# Reading a minibinder's interface with an Ectocarpus ADF-H protein

The target is an ADF-H domain-containing protein from Ectocarpus, possibly just one domain of it: MQVGEAKALHTTKRSSGIDVSDASLAEAWASIRTDGEPQTNWCAFTYAEGSNSVIKLLGSGIGGVSELCSTLLDSMVAFCGVRVGDDKGSARFHRILFVGEEVGGMKKGRAALAKNAVFAVFEGASGGDHDFSSVEDLSVASVFQ

The starting design is a 76-residue minibinder: SAYEEFFRSLTPEAQRLFRELIRRFPDLSPAVAQRVMQRFANLGGDPELQERVLRNALRHPDRFRETLDEIERNLQ

The two are predicted to dock like this:
């Protein structure tokens, strides 16, 4: 399943009620998808303050999954994209839904319903989709090794 | 310098936490230290997030070392 099919999975931001129109989102992912030196290798999105539907960039960087983990809080919902290399030199691109353990049930349910709309921003993420609720579990996940 | 301007953009508490972090990792290259500080300065303009992320780094020095190592590899 390749990049073209990931684009076909993208829902319009308005049809889902989720607003991903902030250009910083696609720009962060493009930086990850584009080979570079230094290589941007993670980004995270979260809800804009006071919103259940507007998505903003939380951060991005070159410090890998461990840097992503240092940014996440147990009280937050984050939609994350990561790039990892393998020993054969091929990059893998993963999508992560993080719903922290302190997140209330209503917001947790909304995040599950929003997942596909936000994940459509992460085009070409053929390394798979993953759910985490704990920074510790994410920090040791073997799939990102 | 750009390093000094990035540092001044942090809240006073974030500056104190960052100094403590740098003291705990005295072998950081200037390039890595600058990248780390820029990262903290750019945390969405949220002072509470800046402080919590810095405190978390101080509480988990092994995890922070992994981040520093990845940054250094990426800059080479």
């Amino acid at each position: 399943m390749q990049v073209g099919e990931a684009k076909a999975l993208h829902t319009t931001k308005r049809s889902s009620g989720i607003d991903v129109s902030d250009a910083s989102l696609a720009e962060a992912w493009a930086s990850i998808r584009t080979d570079g030196e230094p290589q941007t290798n993670w980004c995270a999105f979260t809800y804009a303050e006071g919103s259940n539907s507007v998505i903003k960039l939380l951060g991005s960087g070159i410090g890998g999954v461990s840097e992503l983990c240092s940014t996440l809080l147990d009280s937050m919902v984050a939609f994350c994209g990561v790039r990892v290399g393998d020993d054969k030199g091929s990059a893998r691109f993963h999508r992560i839904l993080f719903v922290g353990e302190e997140v209330g049930g209503m917001k947790k349910g909304r995040a599950a319903l929003a997942k596909n709309a936000v994940f459509a921003v992460f085009e070409g993420a053929s390394g798979g989709d993953h759910d985490f609720s704990s920074v510790e579990d994410l920090s040791v996940a073997s799939v990102f090794q | 310098s750009a390093y000094e301007e990035f540092f001044r953009s942090l809240t006073p508490e974030a500056q104190r936490l960052f100094r403590e972090l740098i003291r705990r990792f005295p072998d950081l290259s200037p390039a890595v230290a600058q990248r780390v500080m820029q990262r903290f300065a750019n945390l969405g303009g949220d002072p509470e997030l800046q402080e919590r992320v810095l405190r978390n780094a101080l509480r988990h020095p092994d995890r922070f070392r992994e981040t520093l190592d990845e940054i250094e590899r990426n800059l080479q």

At the starting site, the binder's helix 5 lies along the target's loop residues Pro38, Gln39, Ile62 and Gly63 and reaches the helix bearing Ser66 and Glu67. Binder helix 4 meets the target's Ser70 and Leu73. From helix 3, binder Arg39 rests on the target's Trp42 and forms a salt bridge with its Glu67.

All structures and binding outcomes here are computer predictions, not measurements. Each trial mutates the working design, the best so far, and only an improvement replaces it.

## 1. Positions 66 and 74

Could p.Glu66Asp/p.Asn74Lys cost the binder some of its grip? Yes, the predicted grip loosens greatly, and no reliable pose emerges. Binder Glu66 only grazes target Ser66, but Asn74 hydrogen-bonds to the backbone of the target's Gln39 and Ile62. A long, charged lysine may be a poor stand-in for that amide, though the two mutations cannot be separated.

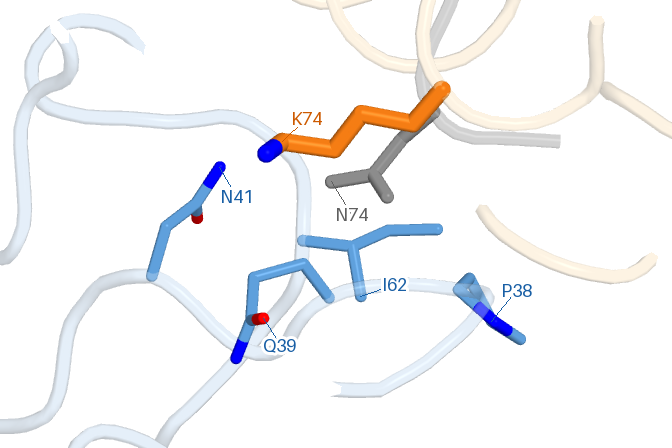
Here p.Asn74Lys is overlaid on the earlier pose near target Gln39 and Ile62, with the old side chain gray, the new one orange and target residues blue. Throughout, dashed lines are the polar contacts of just the one model drawn; some don't hold up in repeat predictions, and the text doesn't count them.

## 2. Positions 35 and 71

How does p.Arg35Lys/p.Ile71Lys alter the interaction? It is sharply diminished in the prediction, with no dependable placement. Both original side chains lean on target Ile62. Lysine at 35 keeps the existing charge, whereas at 71 it brings charge to a hydrophobic contact, making that the likelier culprit.

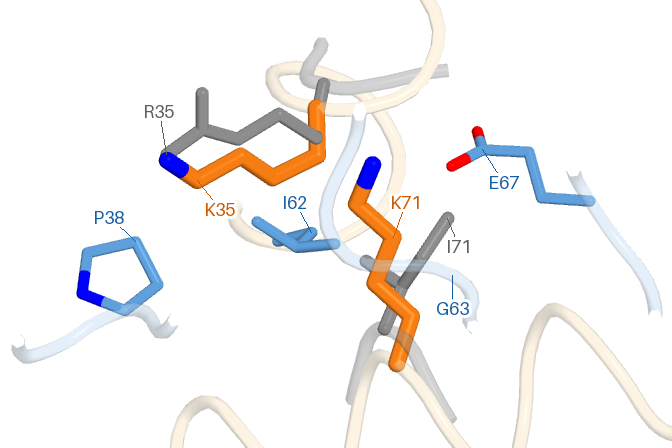
The pair p.Arg35Lys/p.Ile71Lys is overlaid on the earlier pose beside target Ile62 and Gly63.

## 3. Positions 52 and 74

What should we expect from p.Arg52Ala/p.Asn74Gln? Binding is likely improved, and this becomes the working design. Binder Ala52 still touches target Leu73, without the bulk or charge of arginine. Gln74 gives up target Pro38 but keeps the backbone hydrogen bonds to Gln39 and Ile62, as another amide can. Binder Arg63 also settles against target Ser66. Either mutation could account for the gain.

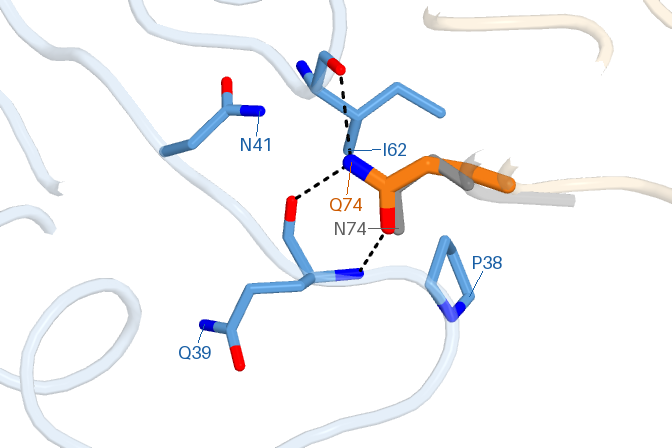
The mutation p.Asn74Gln is shown with target Pro38, Gln39 and Ile62.

## 4. Positions 74 and 75

Would p.Gln74Leu/p.Leu75Trp help or hurt? It is predicted to hurt badly, leaving the binding mode uncertain. Leucine cannot make binder Gln74's side-chain hydrogen bonds, and tryptophan may be too large for the place Leu75 fills against the target's Pro38 and Ile62.

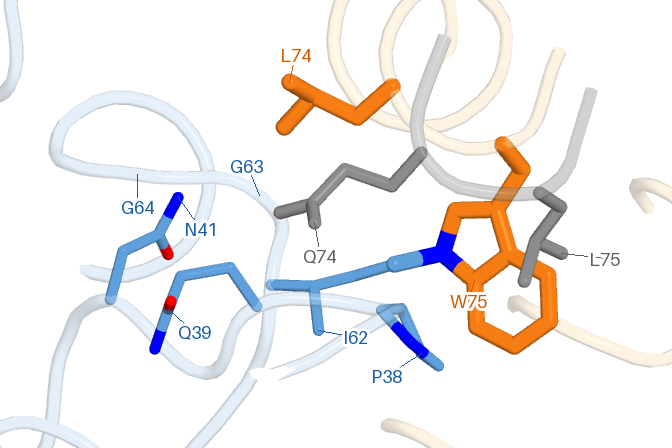
The pair p.Gln74Leu/p.Leu75Trp is shown near target Pro38, Gln39 and Ile62.

## 5. Positions 53 and 67

Up, down or flat: where does p.Val53Thr/p.Thr67Lys send predicted binding? Far down, without a credible pose. Binder Val53 packs against target Thr71, and threonine makes that contact more polar. Binder Thr67 sits close against the target's Ser66 and Glu67, hydrogen-bonding to both, so there may be no room for lysine.

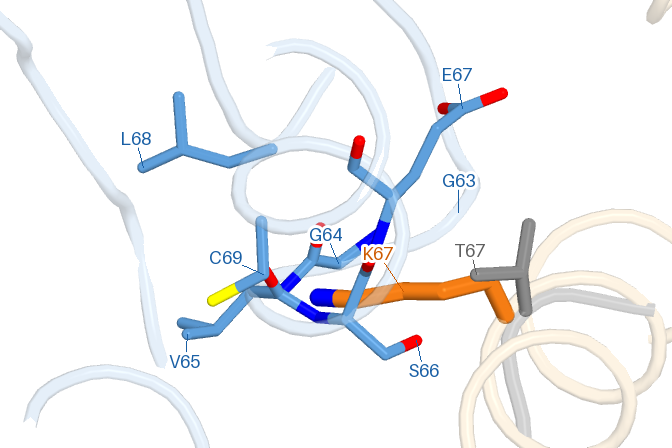
The mutation p.Thr67Lys is overlaid on the earlier pose by target Ser66 and Glu67.

## 6. Positions 49 and 71

Might p.Leu49Phe/p.Ile71Leu weaken the binder's hold? Yes, the modelled hold weakens severely, and the pose is unresolved. Binder Leu49 meets target Leu73, while Ile71 covers target Ile62 and Gly63. Both replacements remain hydrophobic, which suggests that shape matters at one or both positions.

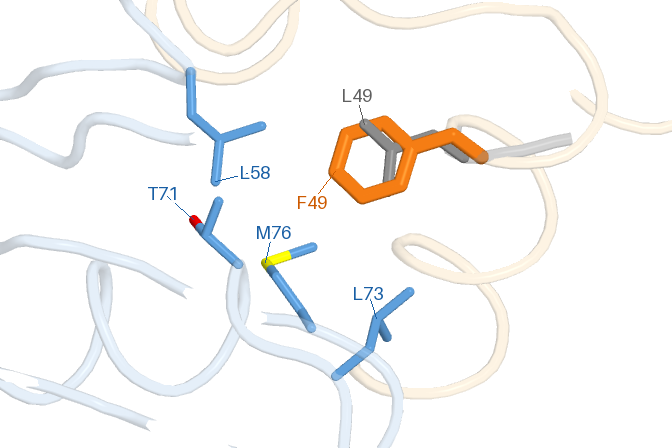
The mutation p.Leu49Phe is overlaid on the earlier pose near target Leu73 and Met76.

## 7. Positions 52 and 56

What does p.Ala52Tyr/p.Asn56Arg do to the interaction? The computed interaction is greatly diminished, with no trustworthy arrangement. Binder Ala52 touches target Leu73, and Asn56 skims the target's Cys69, Ser70 and Leu72. Enlarging both on the same face of helix 4 may crowd this surface.

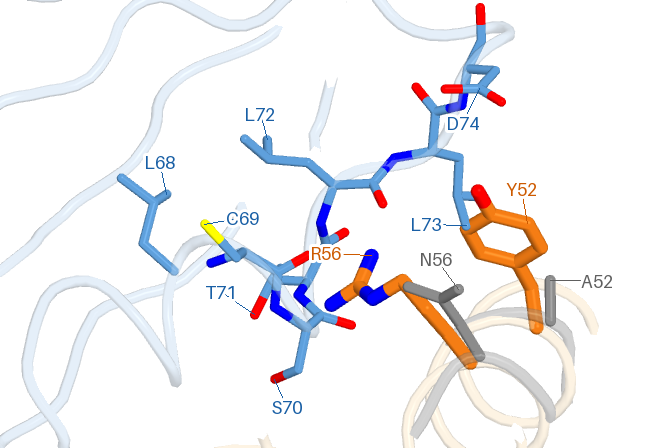
The pair p.Ala52Tyr/p.Asn56Arg is overlaid on the earlier pose along target Cys69 to Leu73.

## 8. Positions 63 and 67

How should p.Arg63Ile/p.Thr67Ala compare with the working design? Binding is likely much impaired, and the binder finds no convincing position. Its Arg63 lies on the target's Ser66 and Cys69, near the hydrogen bonds made by its Thr67. Changing both may remove too much support from this design at once.

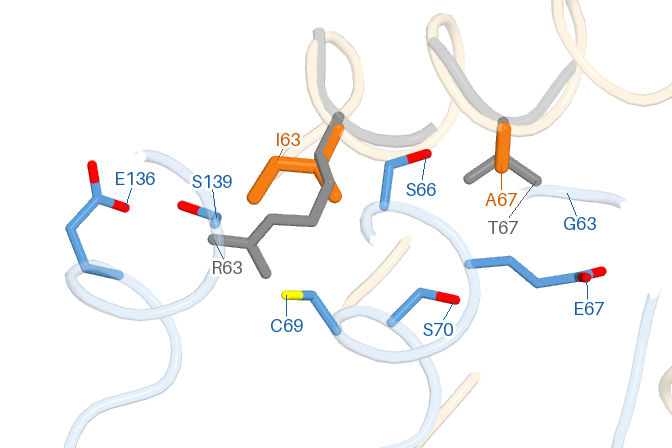
The pair p.Arg63Ile/p.Thr67Ala is overlaid on the earlier pose near target Ser66, Glu67 and Cys69.

## 9. Positions 56 and 74

Is p.Asn56Asp/p.Gln74Met a help or a hindrance? A major hindrance, by prediction, with no secure pose. Aspartate puts a negative charge beside the target's uncharged Cys69, Ser70 and Leu72, while methionine removes binder Gln74's hydrogen-bonding amide. We cannot tell which matters more.

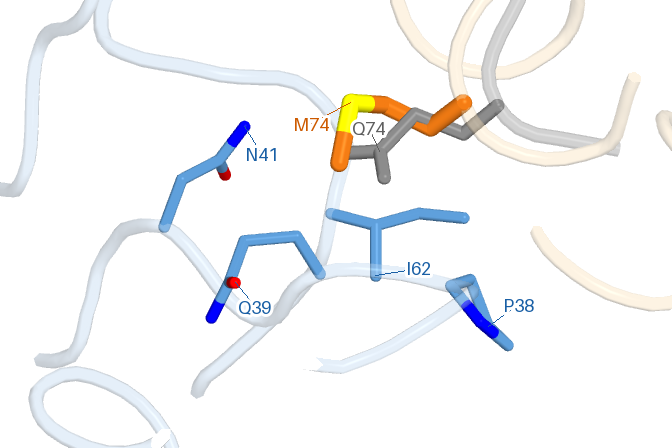
The mutation p.Gln74Met is overlaid on the earlier pose near target Gln39 and Ile62.

## 10. Positions 39 and 57

Does predicted binding go up, go down or stay flat with p.Arg39His/p.Ala57Asn? Far up, and both mutations enter the working design. Binder His39 gives up arginine's salt bridge to target Glu67, but packs on Trp42 and Thr71 and keeps a hydrogen bond to Thr71. Binder Ala57 has no steady partner, whereas Asn57 hydrogen-bonds to target Ser70, including its backbone.

Other contacts shift too. Binder Gly44 forms a backbone-to-backbone hydrogen bond with target Leu58, and binder Leu49 moves from target Leu73 to Met76. Binder Ala52 leaves target Leu73, binder Arg63 leaves target Ser66, and binder Asp46 approaches the like-charged target Glu49. Compact polar side chains may let the binder seat better, but the credit belongs to the pair.

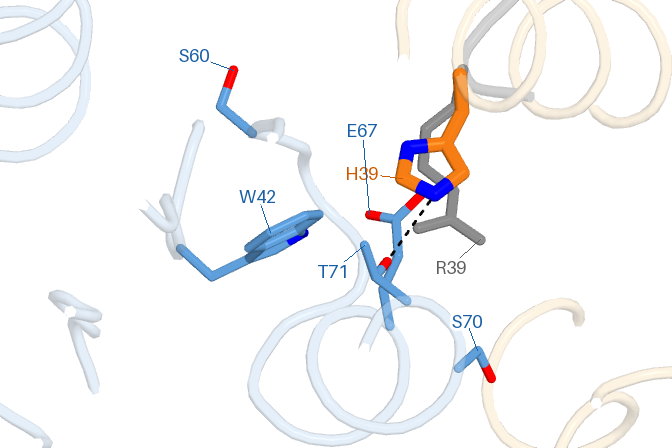
The mutation p.Arg39His is shown with target Trp42, Glu67 and Thr71.

## 11. Positions 63 and 70

Could p.Arg63Tyr/p.Glu70Val loosen the grip? No, the predicted grip stays about as before. Binder Arg63 now rests on target Val135, and tyrosine extends that contact to Cys69, Ser70 and Ser139. Binder Val70 touches target Gly63 just as glutamate does. Some hydrogen bonding to target Ser70 is lost, perhaps offsetting the wider packing.

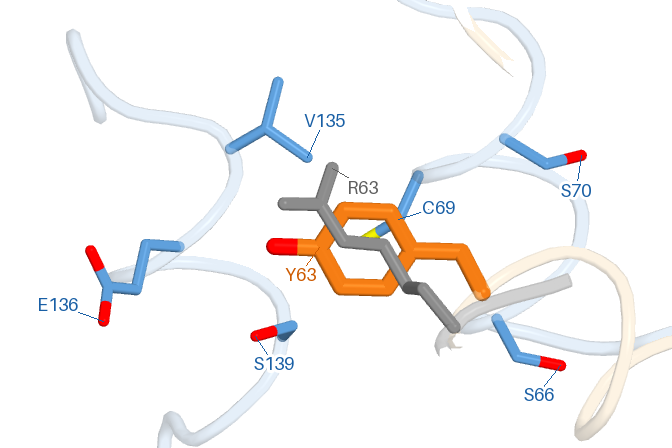
The mutation p.Arg63Tyr is shown with target Cys69, Ser70, Val135 and Ser139.

## 12. Positions 60 and 67

How does p.His60Arg/p.Thr67Ala change the interaction? It is essentially unaltered in the model. Binder His60 has no lasting contact, but Arg60 forms a salt bridge with target Glu136. Binder Ala67 still packs on the target's Ser66 and Glu67, without threonine's hydrogen bonds. Gain and loss may cancel. Recall that alanine also appears here in trial 8: its effect seems to depend on the rest of the design.

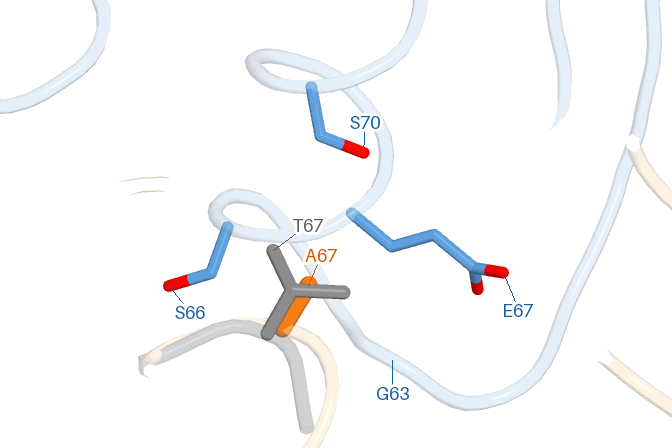
The mutation p.Thr67Ala is shown with target Ser66, Glu67 and Ser70.

## 13. Positions 34 and 66

What is the outlook for p.Gln34Asp/p.Glu66Ala? Binding is likely comparable to the working design's. Neither residue at binder position 34 engages the target steadily, and both at 66 merely brush target Ser66. These positions appear peripheral, although binder Leu49 and Gln74 shed some contacts.

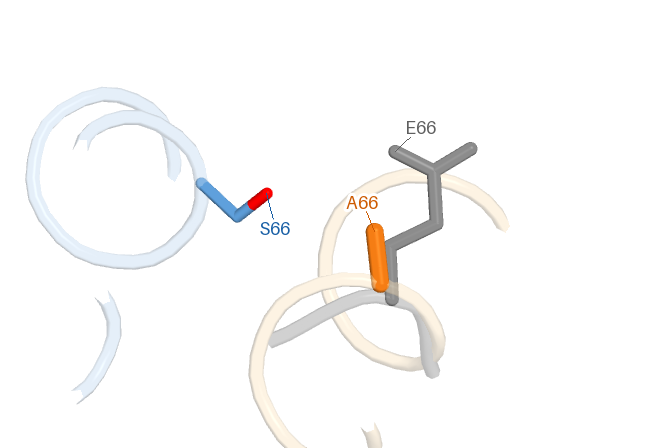
The mutation p.Glu66Ala is shown beside target Ser66.

## 14. Positions 63 and 66

Would p.Arg63Leu/p.Glu66Asn help or hurt? Neither, really, according to the prediction. Binder Leu63 only grazes target Val135, where arginine packs, and Asn66 remains at the fringe of target Ser66. Position 63 seems not to need its charge in this design.

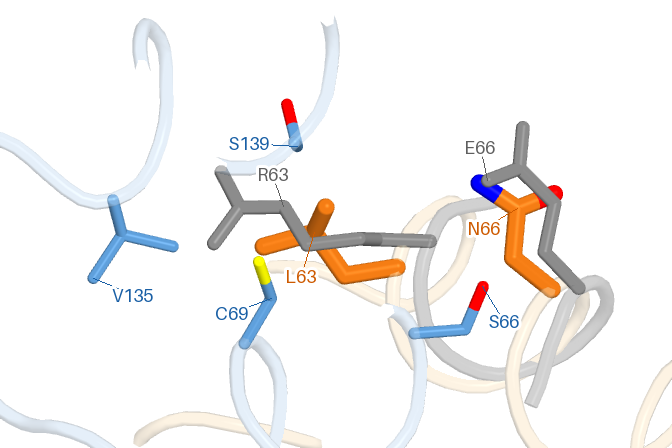
The pair p.Arg63Leu/p.Glu66Asn is shown near target Ser66, Val135 and Ser139.

## 15. Positions 20 and 67

Up, down or flat for p.Glu20Gln/p.Thr67Val? Predicted binding is about flat. Binder position 20 makes no steady contact either way. Valine, shaped like threonine but lacking its hydroxyl, loses the hydrogen bonds yet still packs on the target's Ser66 and Glu67. Together with trial 12, this suggests that a small side chain now suffices at 67.

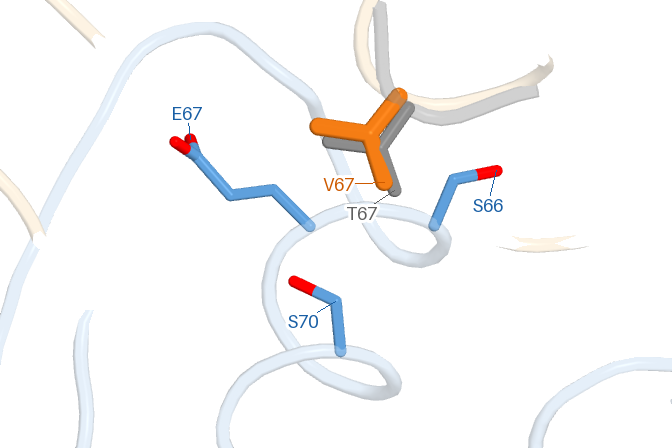
The mutation p.Thr67Val is shown with target Ser66, Glu67 and Ser70.

## 16. Positions 49 and 71

Could p.Leu49Gln/p.Ile71Ala cost the binder some grip? Yes, a great deal of its predicted grip. Binder Gln49 still meets target Met76, though with a more polar side chain, while Ala71 loses isoleucine's contact with target Ile62. Binder His39 also shifts its hydrogen bond from target Thr71 to Ser70. The lost hydrophobic packing is a plausible cause, consistent with trials 2 and 6, although Ile71 never changes alone.

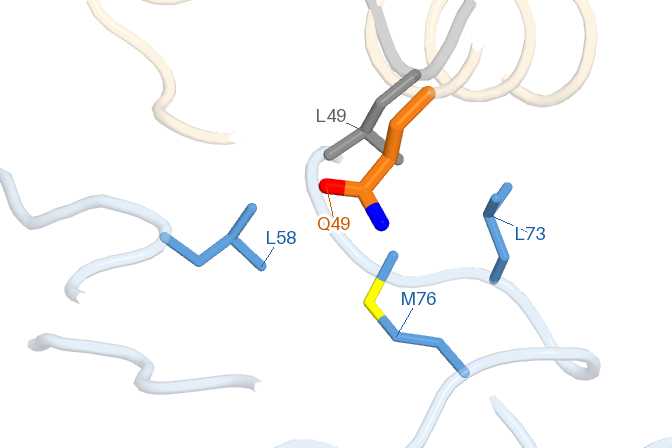
The mutation p.Leu49Gln is shown with target Leu58, Leu73 and Met76.

## 17. Positions 35 and 56

What effect does p.Arg35Leu/p.Asn56Val have on the interaction? The modelled interaction is about the same. Binder Leu35 hardly reaches target Ile62, and Val56 keeps the contact that Asn56 now makes with target Leu73. Binder Gly44's backbone bond and Leu75's packing also disappear, and the contacts do not explain why this costs so little.

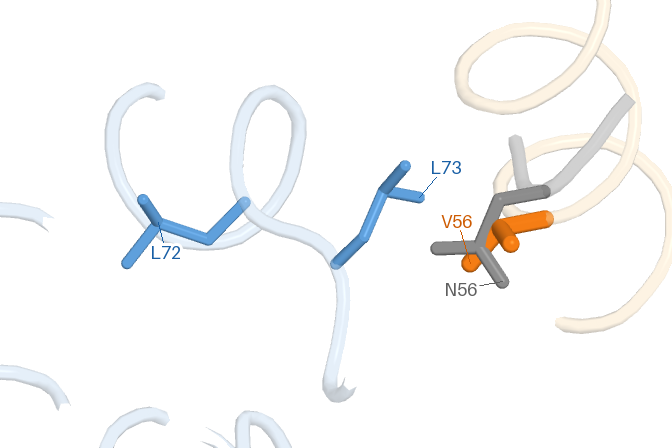
The mutation p.Asn56Val is shown beside target Leu72 and Leu73.

## 18. Positions 46 and 64

What should p.Asp46Arg/p.Phe64Met mean for binding? It is likely comparable to the working design's. Binder Arg46 removes the like-charge pairing with target Glu49, but only skims the target's Thr46 and Tyr47. Binder Glu48 then approaches target Glu49, perhaps restoring the repulsion. Binder Met64 loses phenylalanine's faint touch on target Ser70.

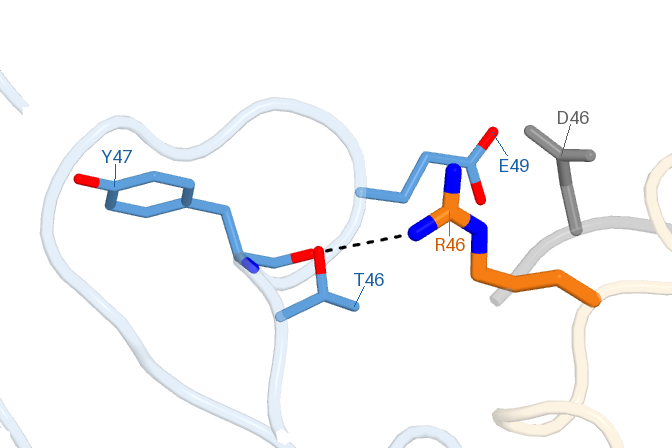
The mutation p.Asp46Arg is shown with target Thr46, Tyr47 and Glu49.

## 19. Positions 56 and 74

Does p.Asn56Leu/p.Gln74Met help or hurt? Neither, as far as the prediction goes. Binder Leu56 packs on target Leu73, and Met74 stays against the target's Gln39 and Ile62 without glutamine's hydrogen bonds. Those bonds seem dispensable here. The loss in trial 9 may therefore reflect aspartate at 56, or a less forgiving earlier design.

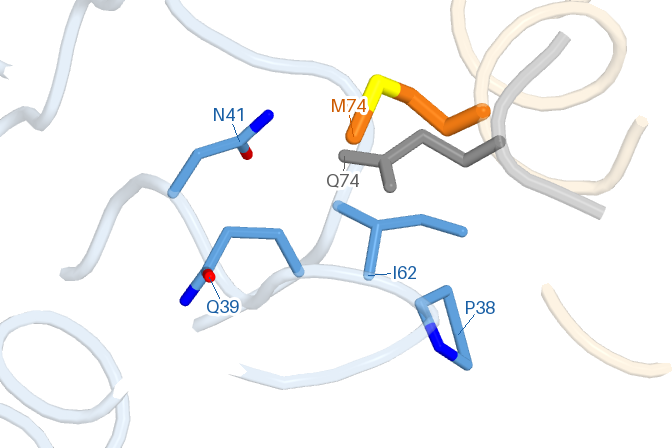
The mutation p.Gln74Met is shown with target Pro38, Gln39 and Ile62.

## What the predictions favor

The best design comes from trial 10 and carries p.Arg39His/p.Arg52Ala/p.Ala57Asn/p.Asn74Gln. It has a confidently modelled interface and is predicted to bind far better than the start.

Its sequence is: SAYEEFFRSLTPEAQRLFRELIRRFPDLSPAVAQRVMQHFANLGGDPELQEAVLRNNLRHPDRFRETLDEIERQLQ

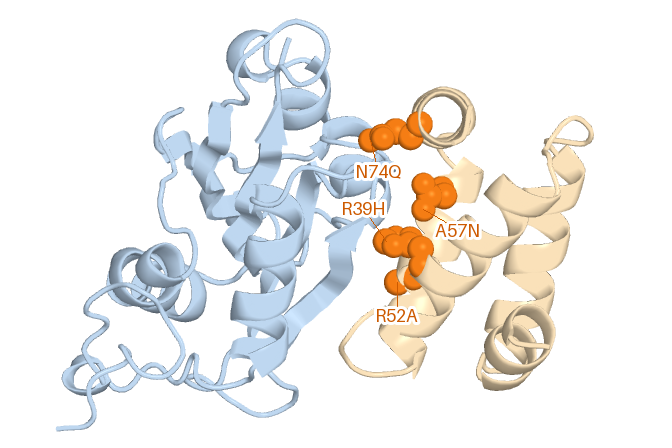
The whole final complex shows the target in pale blue and the binder in pale orange, with side chains that differ from the start as orange spheres.

So what does this target want? The predictions favor hydrophobic cover for its loops: binder Ile71 and Leu75 on target Ile62 and Pro38, and binder Leu49 and Val53 toward target Met76 and Leu73. They also favor compact polar partners for its helix, with binder His39 against target Trp42 and Thr71, and binder Asn57 at target Ser70. Binder Gly44 adds a backbone link to target Leu58.

With that arrangement in place, binder position 67 accepts threonine, valine or alanine, 74 accepts glutamine or methionine, and 56 accepts asparagine, valine or leucine. Binder positions 35, 63, 66 and 70 also allow some variety.

The predictions argue against replacing binder Ile71, against bulky aromatics at 49, 52 or 75, and against charge at 56, 67 or 74. Since every trial pairs its mutations, each of these warnings is an inference, and most come from designs that predate His39 and Asn57.